Tuning a nanobody against a STAS domain protein

The starting design is a 126-residue nanobody modelled against a STAS domain-containing protein from Nitrosomonadales. It sits along the target's N-terminal segment and neighbouring strands, making contact through all three binding loops (CDR1, CDR2 and CDR3) and part of its framework.

Target sequence: MMKDMILRDGNRLIVSGAVTIENVVKLTELGSAMLNQEDWVIDMQQVTEVDSSAVSMLLEWQRRAHRQNGQIQFANLPEALKSLAQLYGVSELIPMG

Starting nanobody: EVQLLESGGGEVQPGGSLRLSCAASGFTFSDTFMSWYRQAPGKQREWVSTINLDSTTFYAESVKGRFTISRDNAKNTLYLQMSSLRAEDTAVYYCAAINSDGDGIVIIDNIENAYWGQGTLVTVKP

Predicted complex (target, then binder):
Amino acid sequence: MMKDMILRDGNRLIVSGAVTIENVVKLTELGSAMLNQEDWVIDMQQVTEVDSSAVSMLLEWQRRAHRQNGQIQFANLPEALKSLAQLYGVSELIPMG
Amino acid sequence: EVQLLESGGGEVQPGGSLRLSCAASGFTFSDTFMSWYRQAPGKQREWVSTINLDSTTFYAESVKGRFTISRDNAKNTLYLQMSSLRAEDTAVYYCAAINSDGDGIVIIDNIENAYWGQGTLVTVKP
């Protein structure tokens, strides 16, 4: 059974598994503790499930990075999450690169 | 008690291949994320590769396409097949068993919640 994971490779965070209401608070806290004034890439290629709470995680990580004068990019964002971001009108707040 | 025992290190020419093994005991191997880390002289230990419970694999960018992690749950053994080796791959390689935090989330952040093997030295000749 696949477990949810956040993994650090230098300034690249790899997120895998689900990002849903059941785990999003914990994942958000863990990622936030790693972010700093450097530039970060969040790789979401291995994310298998999302719900609307995942949008809040992206926004909090972006806010945290900006507050620390760092930059963050979200790579390989799942299409479902892009759609949710558009639905909530926040696509321009989520840097995708 | 948790025991991890690496083997398979040695000297090799650039472009060569080695296969590392890690024999595990003292925990339920099939329920555990397993990782390889390495430490070159004078450098901090760095993550190399992870394999999760369903055998999904993850690699550091520096080794992607050259290294293959695998596991044999029947033998409680973790493997790292290394190919196209370069001088910068010279390091002591460590096997690590990564604990989950009890709610099913595995946190792999610089080793504080891992059990470690003793390491096996890989030397890629100049």

All structures and outcomes here come from computation, and none has been measured. Residues are numbered sequentially along each chain, not by an antibody scheme.

In CDR1, F33 rests against the target's K3 and M5. In CDR2, L53 meets target K3, D54 meets target M2, and F58 spreads over the target's M5, L7, I14, S16 and Q46. From the framework, W47 covers target L7, D9 and I14, while E61 forms a salt bridge with target R12, which also has the binder's like-charged K64 nearby. CDR3 adds polar links: S100 hydrogen-bonds to target K3, D101 pairs with target K26, and V106 shares a backbone hydrogen bond with target D4.

Each candidate makes its substitutions in the best design so far, initially this nanobody, and is ranked against it.

What does S100→Q do in CDR3?

Result: The ranking stays about level, and the substitution is not kept. Serine's hydrogen bond to target K3 gives way to packing by the longer glutamine. Contacts also appear elsewhere, including a salt bridge from binder D103 to target K26, without a net benefit.

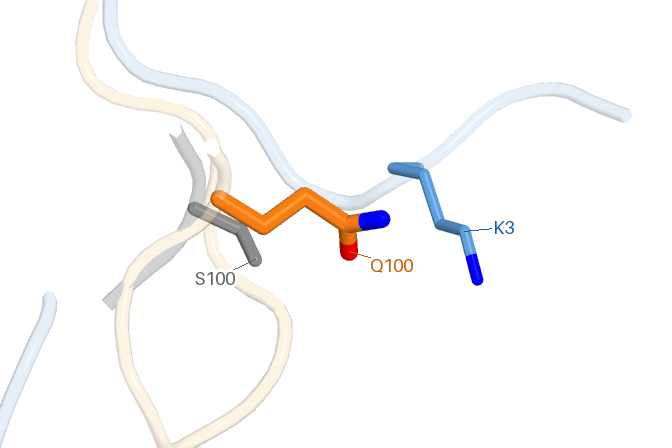
S100→Q beside target K3, with the old side chain in gray, the new one in orange and the target in blue. Only one of the repeated predictions is pictured each time, with dashes for its possible hydrogen bonds; a bond that most other predictions lack is treated as absent in the text.

How does I105→L, a change of shape in CDR3, fare?

Result: It is predicted to be harmless, but earns no place in the design. Isoleucine only grazes target D4, whereas leucine lies against the target's D4, M5, K26, L27 and L30. The contacts do not explain why this wider reach brings no gain.

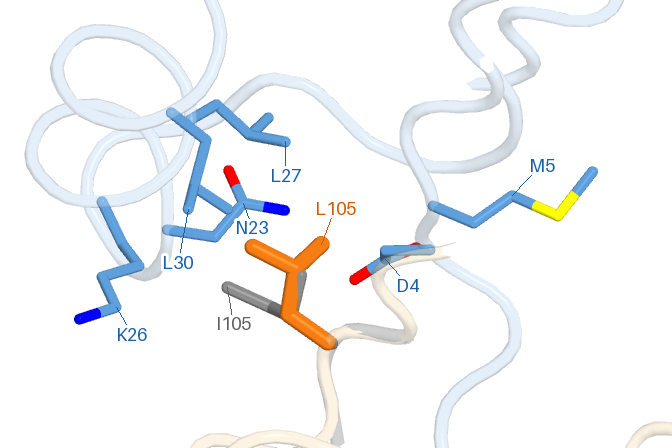
I105→L with the target's D4, M5, K26, L27 and L30.

What happens when N52→F in CDR2 comes with I105→Q?

Result: The candidate ranks worse and is dropped. The original N52 and I105 only skim target M2 and D4, respectively. The altered nanobody cannot be placed reliably on the target, so there are no new contacts to interpret, and neither substitution can be singled out.

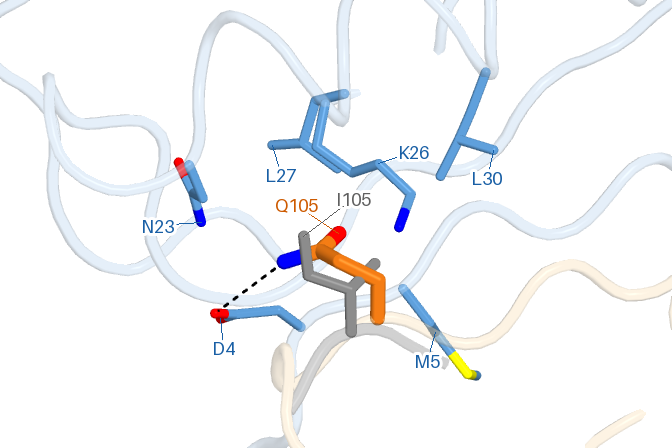
I105→Q near the target's D4, M5, K26, L27 and L30.

Does lengthening an acidic side chain with D103→E matter?

Result: The modelled interface holds steady, and D103 stays. Aspartate is at the edge of contact with target K26, and glutamate finds no consistent partner. Binder I105 gains contact with target L27 and L30, and binder D109 with target R8, to little overall effect.

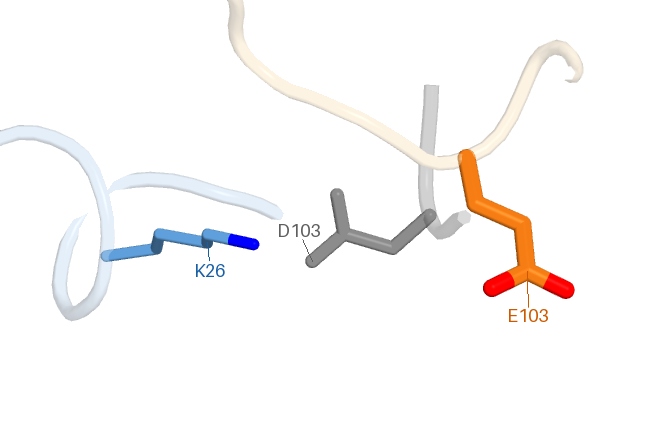
D103→E and the target's K26.

What about two tyrosines, D31→Y in CDR1 and G104→Y in CDR3?

Result: The pair ranks about the same and is left behind. D31 has marginal contact with target K3, and Y31 has no lasting partner. Where G104 only brushes target D4, Y104 meets the target's D4, N23 and L27 and hydrogen-bonds to N23. Lost contacts, from binder L53 to target K3 and binder F58 to target I14, may offset this.

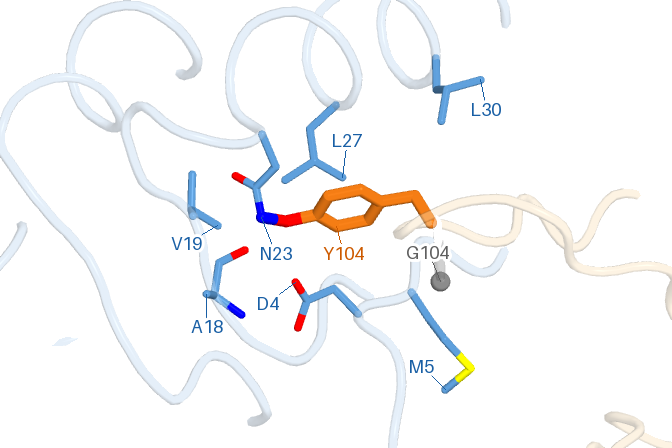
G104→Y near target D4, N23, L27 and L30, with the old binder overlaid on the new pose.

How does I105→L behave alongside D109→Y?

Result: The combination is predicted to be harmful and is discarded. I105 and D109 begin in faint contact with target D4 and R8, respectively, and the new pose is too uncertain to read. Since I105→L alone is neutral, suspicion falls on the tyrosine or on the pairing.

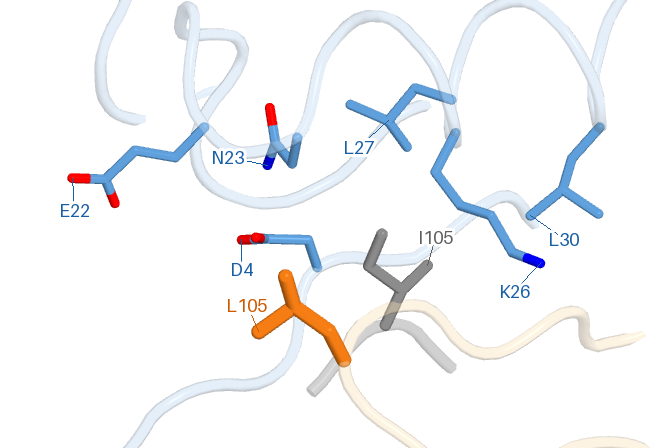
I105→L with the target's D4, E22, N23, K26, L27 and L30.

What follows when F33→D trades a CDR1 ring for a charge?

Result: The ranking hardly moves, so F33 remains. The ring's packing against target K3 and M5 is replaced by a salt bridge to K3. That bridge, with new CDR3 contacts such as a salt bridge from D109 to target R8, may compensate for the lost nonpolar surface.

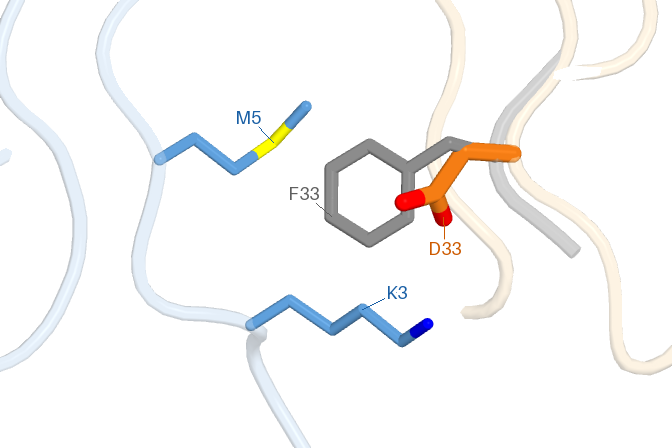
F33→D beside the target's K3 and M5.

What if D101→F and G104→K make CDR3 less acidic?

Result: The predicted effect is neutral, and neither is retained. F101 gives up the salt bridge to target K26 and finds no stable replacement. K104 turns glycine's slight contact with target D4 into a hydrogen bond, but between backbones, so the bond makes no use of lysine's charge.

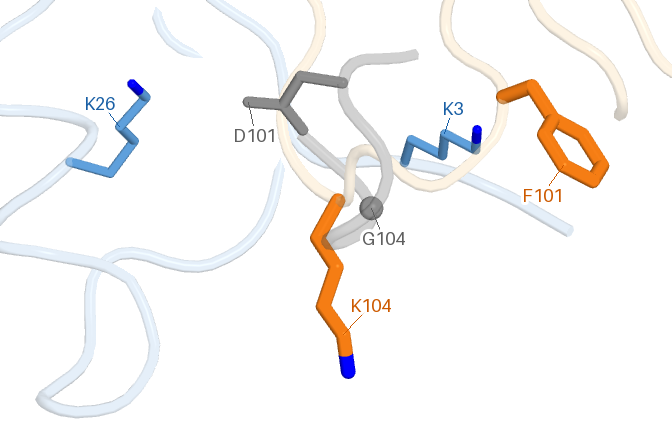
G104→K and D101→F with the target's K3 and K26.

How does G104→I fare on its own?

Result: The modelled interface improves greatly, and this candidate becomes the best design so far. Glycine hardly reaches target D4, but isoleucine settles against the target's D4 and M5 and the helix residues K26, L27 and L30. The leucines, the methionine and the hydrocarbon stem of the lysine offer a greasy surface, and covering it probably drives the gain.

A branched residue also restricts the backbone more than glycine does, which may help position the loop. In the binder, G102 gains a backbone hydrogen bond to target K3, I105 meets target M5, and V106 meets target I6, although W47 loses target I14 and L53 loses target K3.

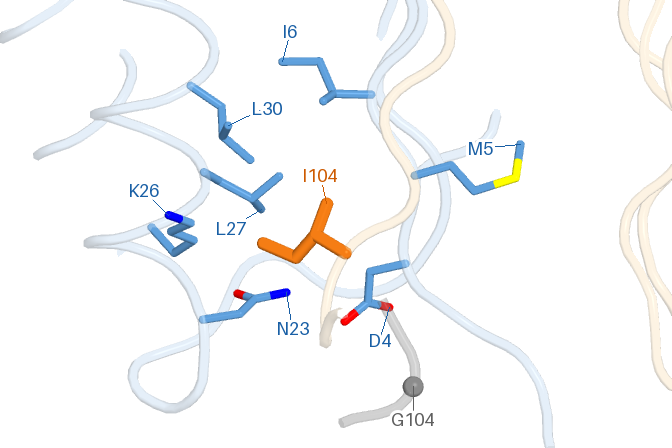
G104→I among target D4, M5, K26, L27 and L30, with the old binder overlaid on the new pose.

Two residues along, what does V106→F do?

Result: It ranks far worse, and valine stays. V106 sits against target I6 and L30, and phenylalanine keeps both while reaching target M34. However, binder I104 loses target M5, and binder S100 loses a backbone hydrogen bond to target K3. The bulky ring may gain its reach by pushing the rest of the loop out of place.

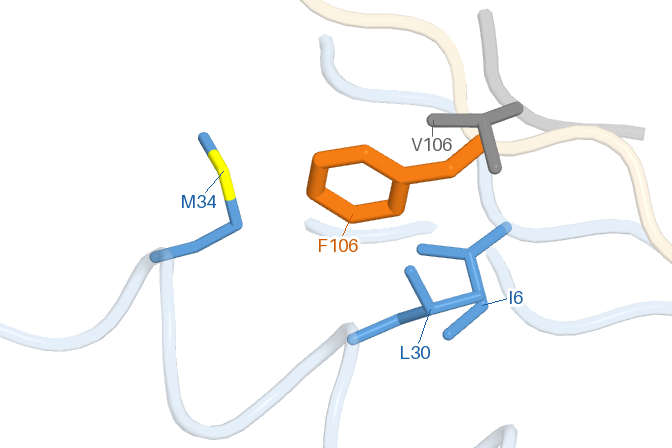
V106→F with the target's I6, L30 and M34.

What comes of placing an acid in CDR2 with L53→E?

Result: The substitution is predicted to be helpful and joins G104→I in the best design so far. By now leucine only grazes target M1, whereas glutamate accepts a hydrogen bond from the backbone of target K3. Replacing an underused greasy group with a polar one that has a partner seems to outweigh the losses: binder D54's packing against target M2 and binder S100's backbone bond to target K3.

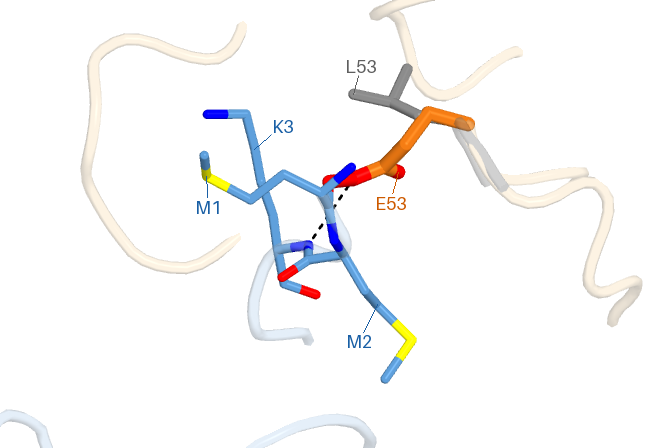
L53→E beside the target's M1, M2 and K3.

Does adding a hydroxyl through F33→Y change anything?

Result: The candidate ranks about level and is not carried forward. Tyrosine preserves the ring's contacts with target K3 and M5 and adds a hydrogen bond to the K3 backbone. That bond may only repay the cost of taking the hydroxyl away from water.

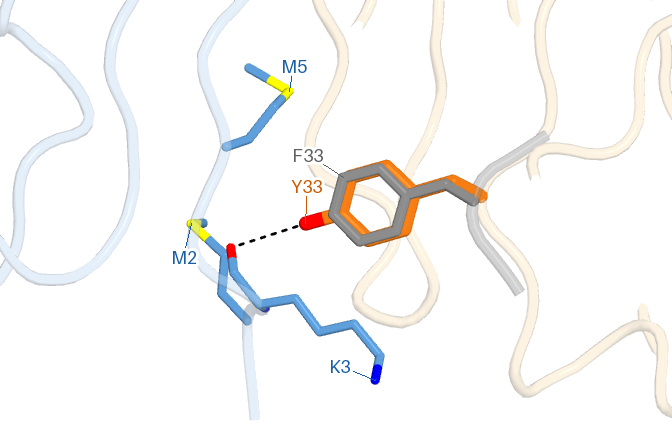
F33→Y with the target's M2, K3 and M5.

And what about F33→N at the same position?

Result: The modelled interface deteriorates, so F33 is kept. Asparagine holds neither target K3 nor M5, and binder E53 loses its bond to the K3 backbone. Unlike tyrosine it has no ring, and unlike the aspartate tried in the starting design it cannot form a salt bridge, which may explain the difference.

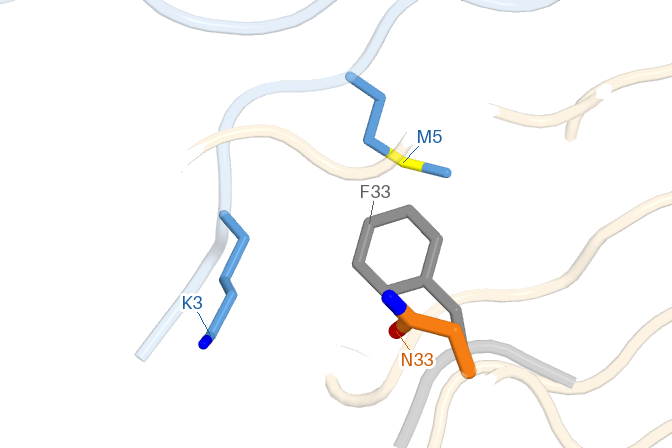
F33→N with the target's K3 and M5.

How does the design respond to I104→K?

Result: The change is predicted to be very harmful and is rejected. Isoleucine's contacts with target M5, K26, L27 and L30 vanish, leaving lysine in glancing contact with target K3 and D4. A positive charge probably suits neither the greasy patch nor the target lysines nearby. Binder I105 picks up target K26 and L27, but binder E53 and Y59 lose hydrogen bonds to target K3 and R12, respectively.

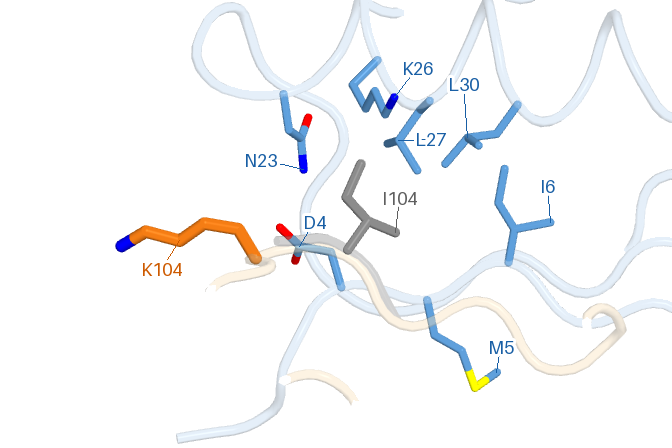
I104→K near the target's D4, M5, K26, L27 and L30.

What happens when F33→Y is combined with I104→H?

Result: This candidate ranks far worse and is set aside. Y33 again keeps the ring contacts and bonds to the backbone of target K3. H104 hydrogen-bonds to target D4 and touches target N23, but abandons isoleucine's hold on M5, K26, L27 and L30. Because F33→Y alone is neutral, the more polar histidine is the likely cause.

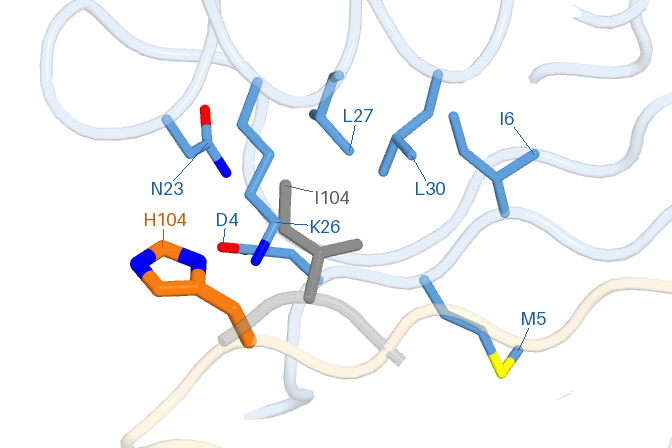
I104→H near the target's D4, M5, N23, K26, L27 and L30.

Where does I104→F, with its nonpolar ring, land?

Result: The modelled interface deteriorates sharply, and isoleucine stays. Phenylalanine still touches target D4, K26, L27 and L30, but exchanges M5 for N23. Binder E53 also loses its bond to target K3, and binder F58 loses target S16. Greasiness alone appears insufficient: a broad, flat ring may not fit between strand and helix as a compact, branched chain does.

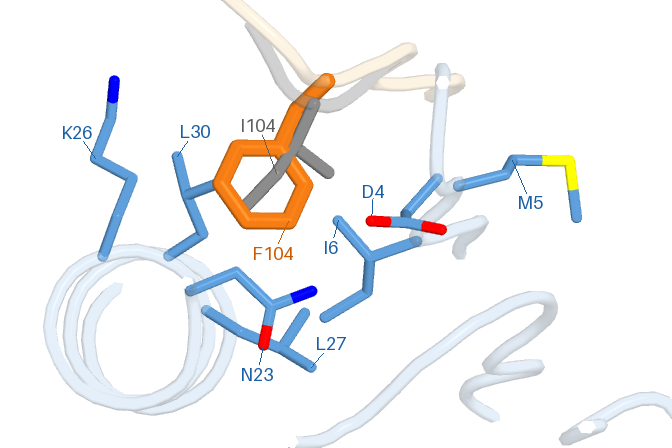
I104→F near the target's D4, M5, N23, K26, L27 and L30.

What is the effect of two smaller residues, D54→G in CDR2 and I108→T in CDR3?

Result: The pair ranks better, and both enter the best design so far. D54 only skims target M1 and M2, and glycine stays just within reach of M2. I108 rests against target R8 and M34, which threonine merely brushes, and binder I104 loses target D4. These thinner contacts do not explain the gain, and neither substitution is tested alone, so the credit cannot be assigned.

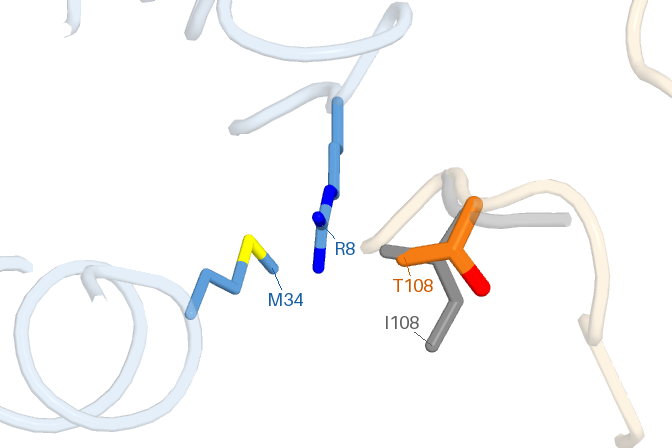
I108→T beside the target's R8 and M34.

Does removing a CDR3 charge with D103→N make a difference?

Result: It is predicted to be harmless but no better, and is not adopted. Aspartate has only slight contact with target K3 and D4, while asparagine shares a backbone hydrogen bond with D4. Together with the neutral D103→E, this suggests that the side chain here matters little.

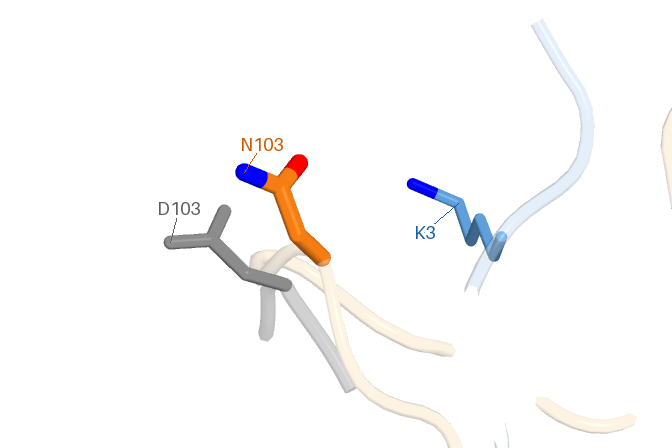
D103→N and the target's K3.

The best design overall carries L53→E, D54→G, G104→I and I108→T. It ranks far better than the start, and its interface is predicted with confidence.

Final nanobody: EVQLLESGGGEVQPGGSLRLSCAASGFTFSDTFMSWYRQAPGKQREWVSTINEGSTTFYAESVKGRFTISRDNAKNTLYLQMSSLRAEDTAVYYCAAINSDGDIIVITDNIENAYWGQGTLVTVKP

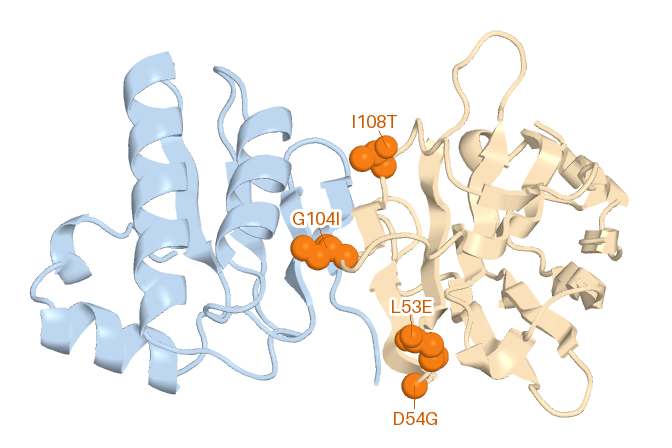
The whole final complex, with the target in pale blue, the binder in pale orange and the side chains that differ from the start as orange spheres.

So what does this target want from a binder? Above all, the predictions favor a compact, branched, nonpolar side chain at binder position 104, where isoleucine spans target M5 and the helix face of K26, L27 and L30. Beside it, CDR3 runs along the target like an extra strand, with backbone hydrogen bonds from I105 to target D4 and I6, and from I107 to target I6 and R8. Between those two binder residues, the modestly sized V106 suits target I6 and L30.

Around target K3, the predictions favor glutamate at binder position 53 to accept a backbone hydrogen bond, and a residue at 33 that engages the lysine: an aromatic ring or, in the starting design, aspartate. Glycine at 54 and threonine at 108 are favored as a pair. The binder's aromatic W47 and F58 cover the target's strands, and its E61 pairs with target R12, though no candidate tests alternatives there.

The predictions argue against replacing binder I104 with lysine, histidine or phenylalanine, enlarging V106 to phenylalanine, or putting asparagine at 33. They also disfavor N52→F with I105→Q, and I105→L with D109→Y. Extra contacts often leave the ranking unchanged, so the side chain to look for is one that fits its patch and lets its neighbours stay seated.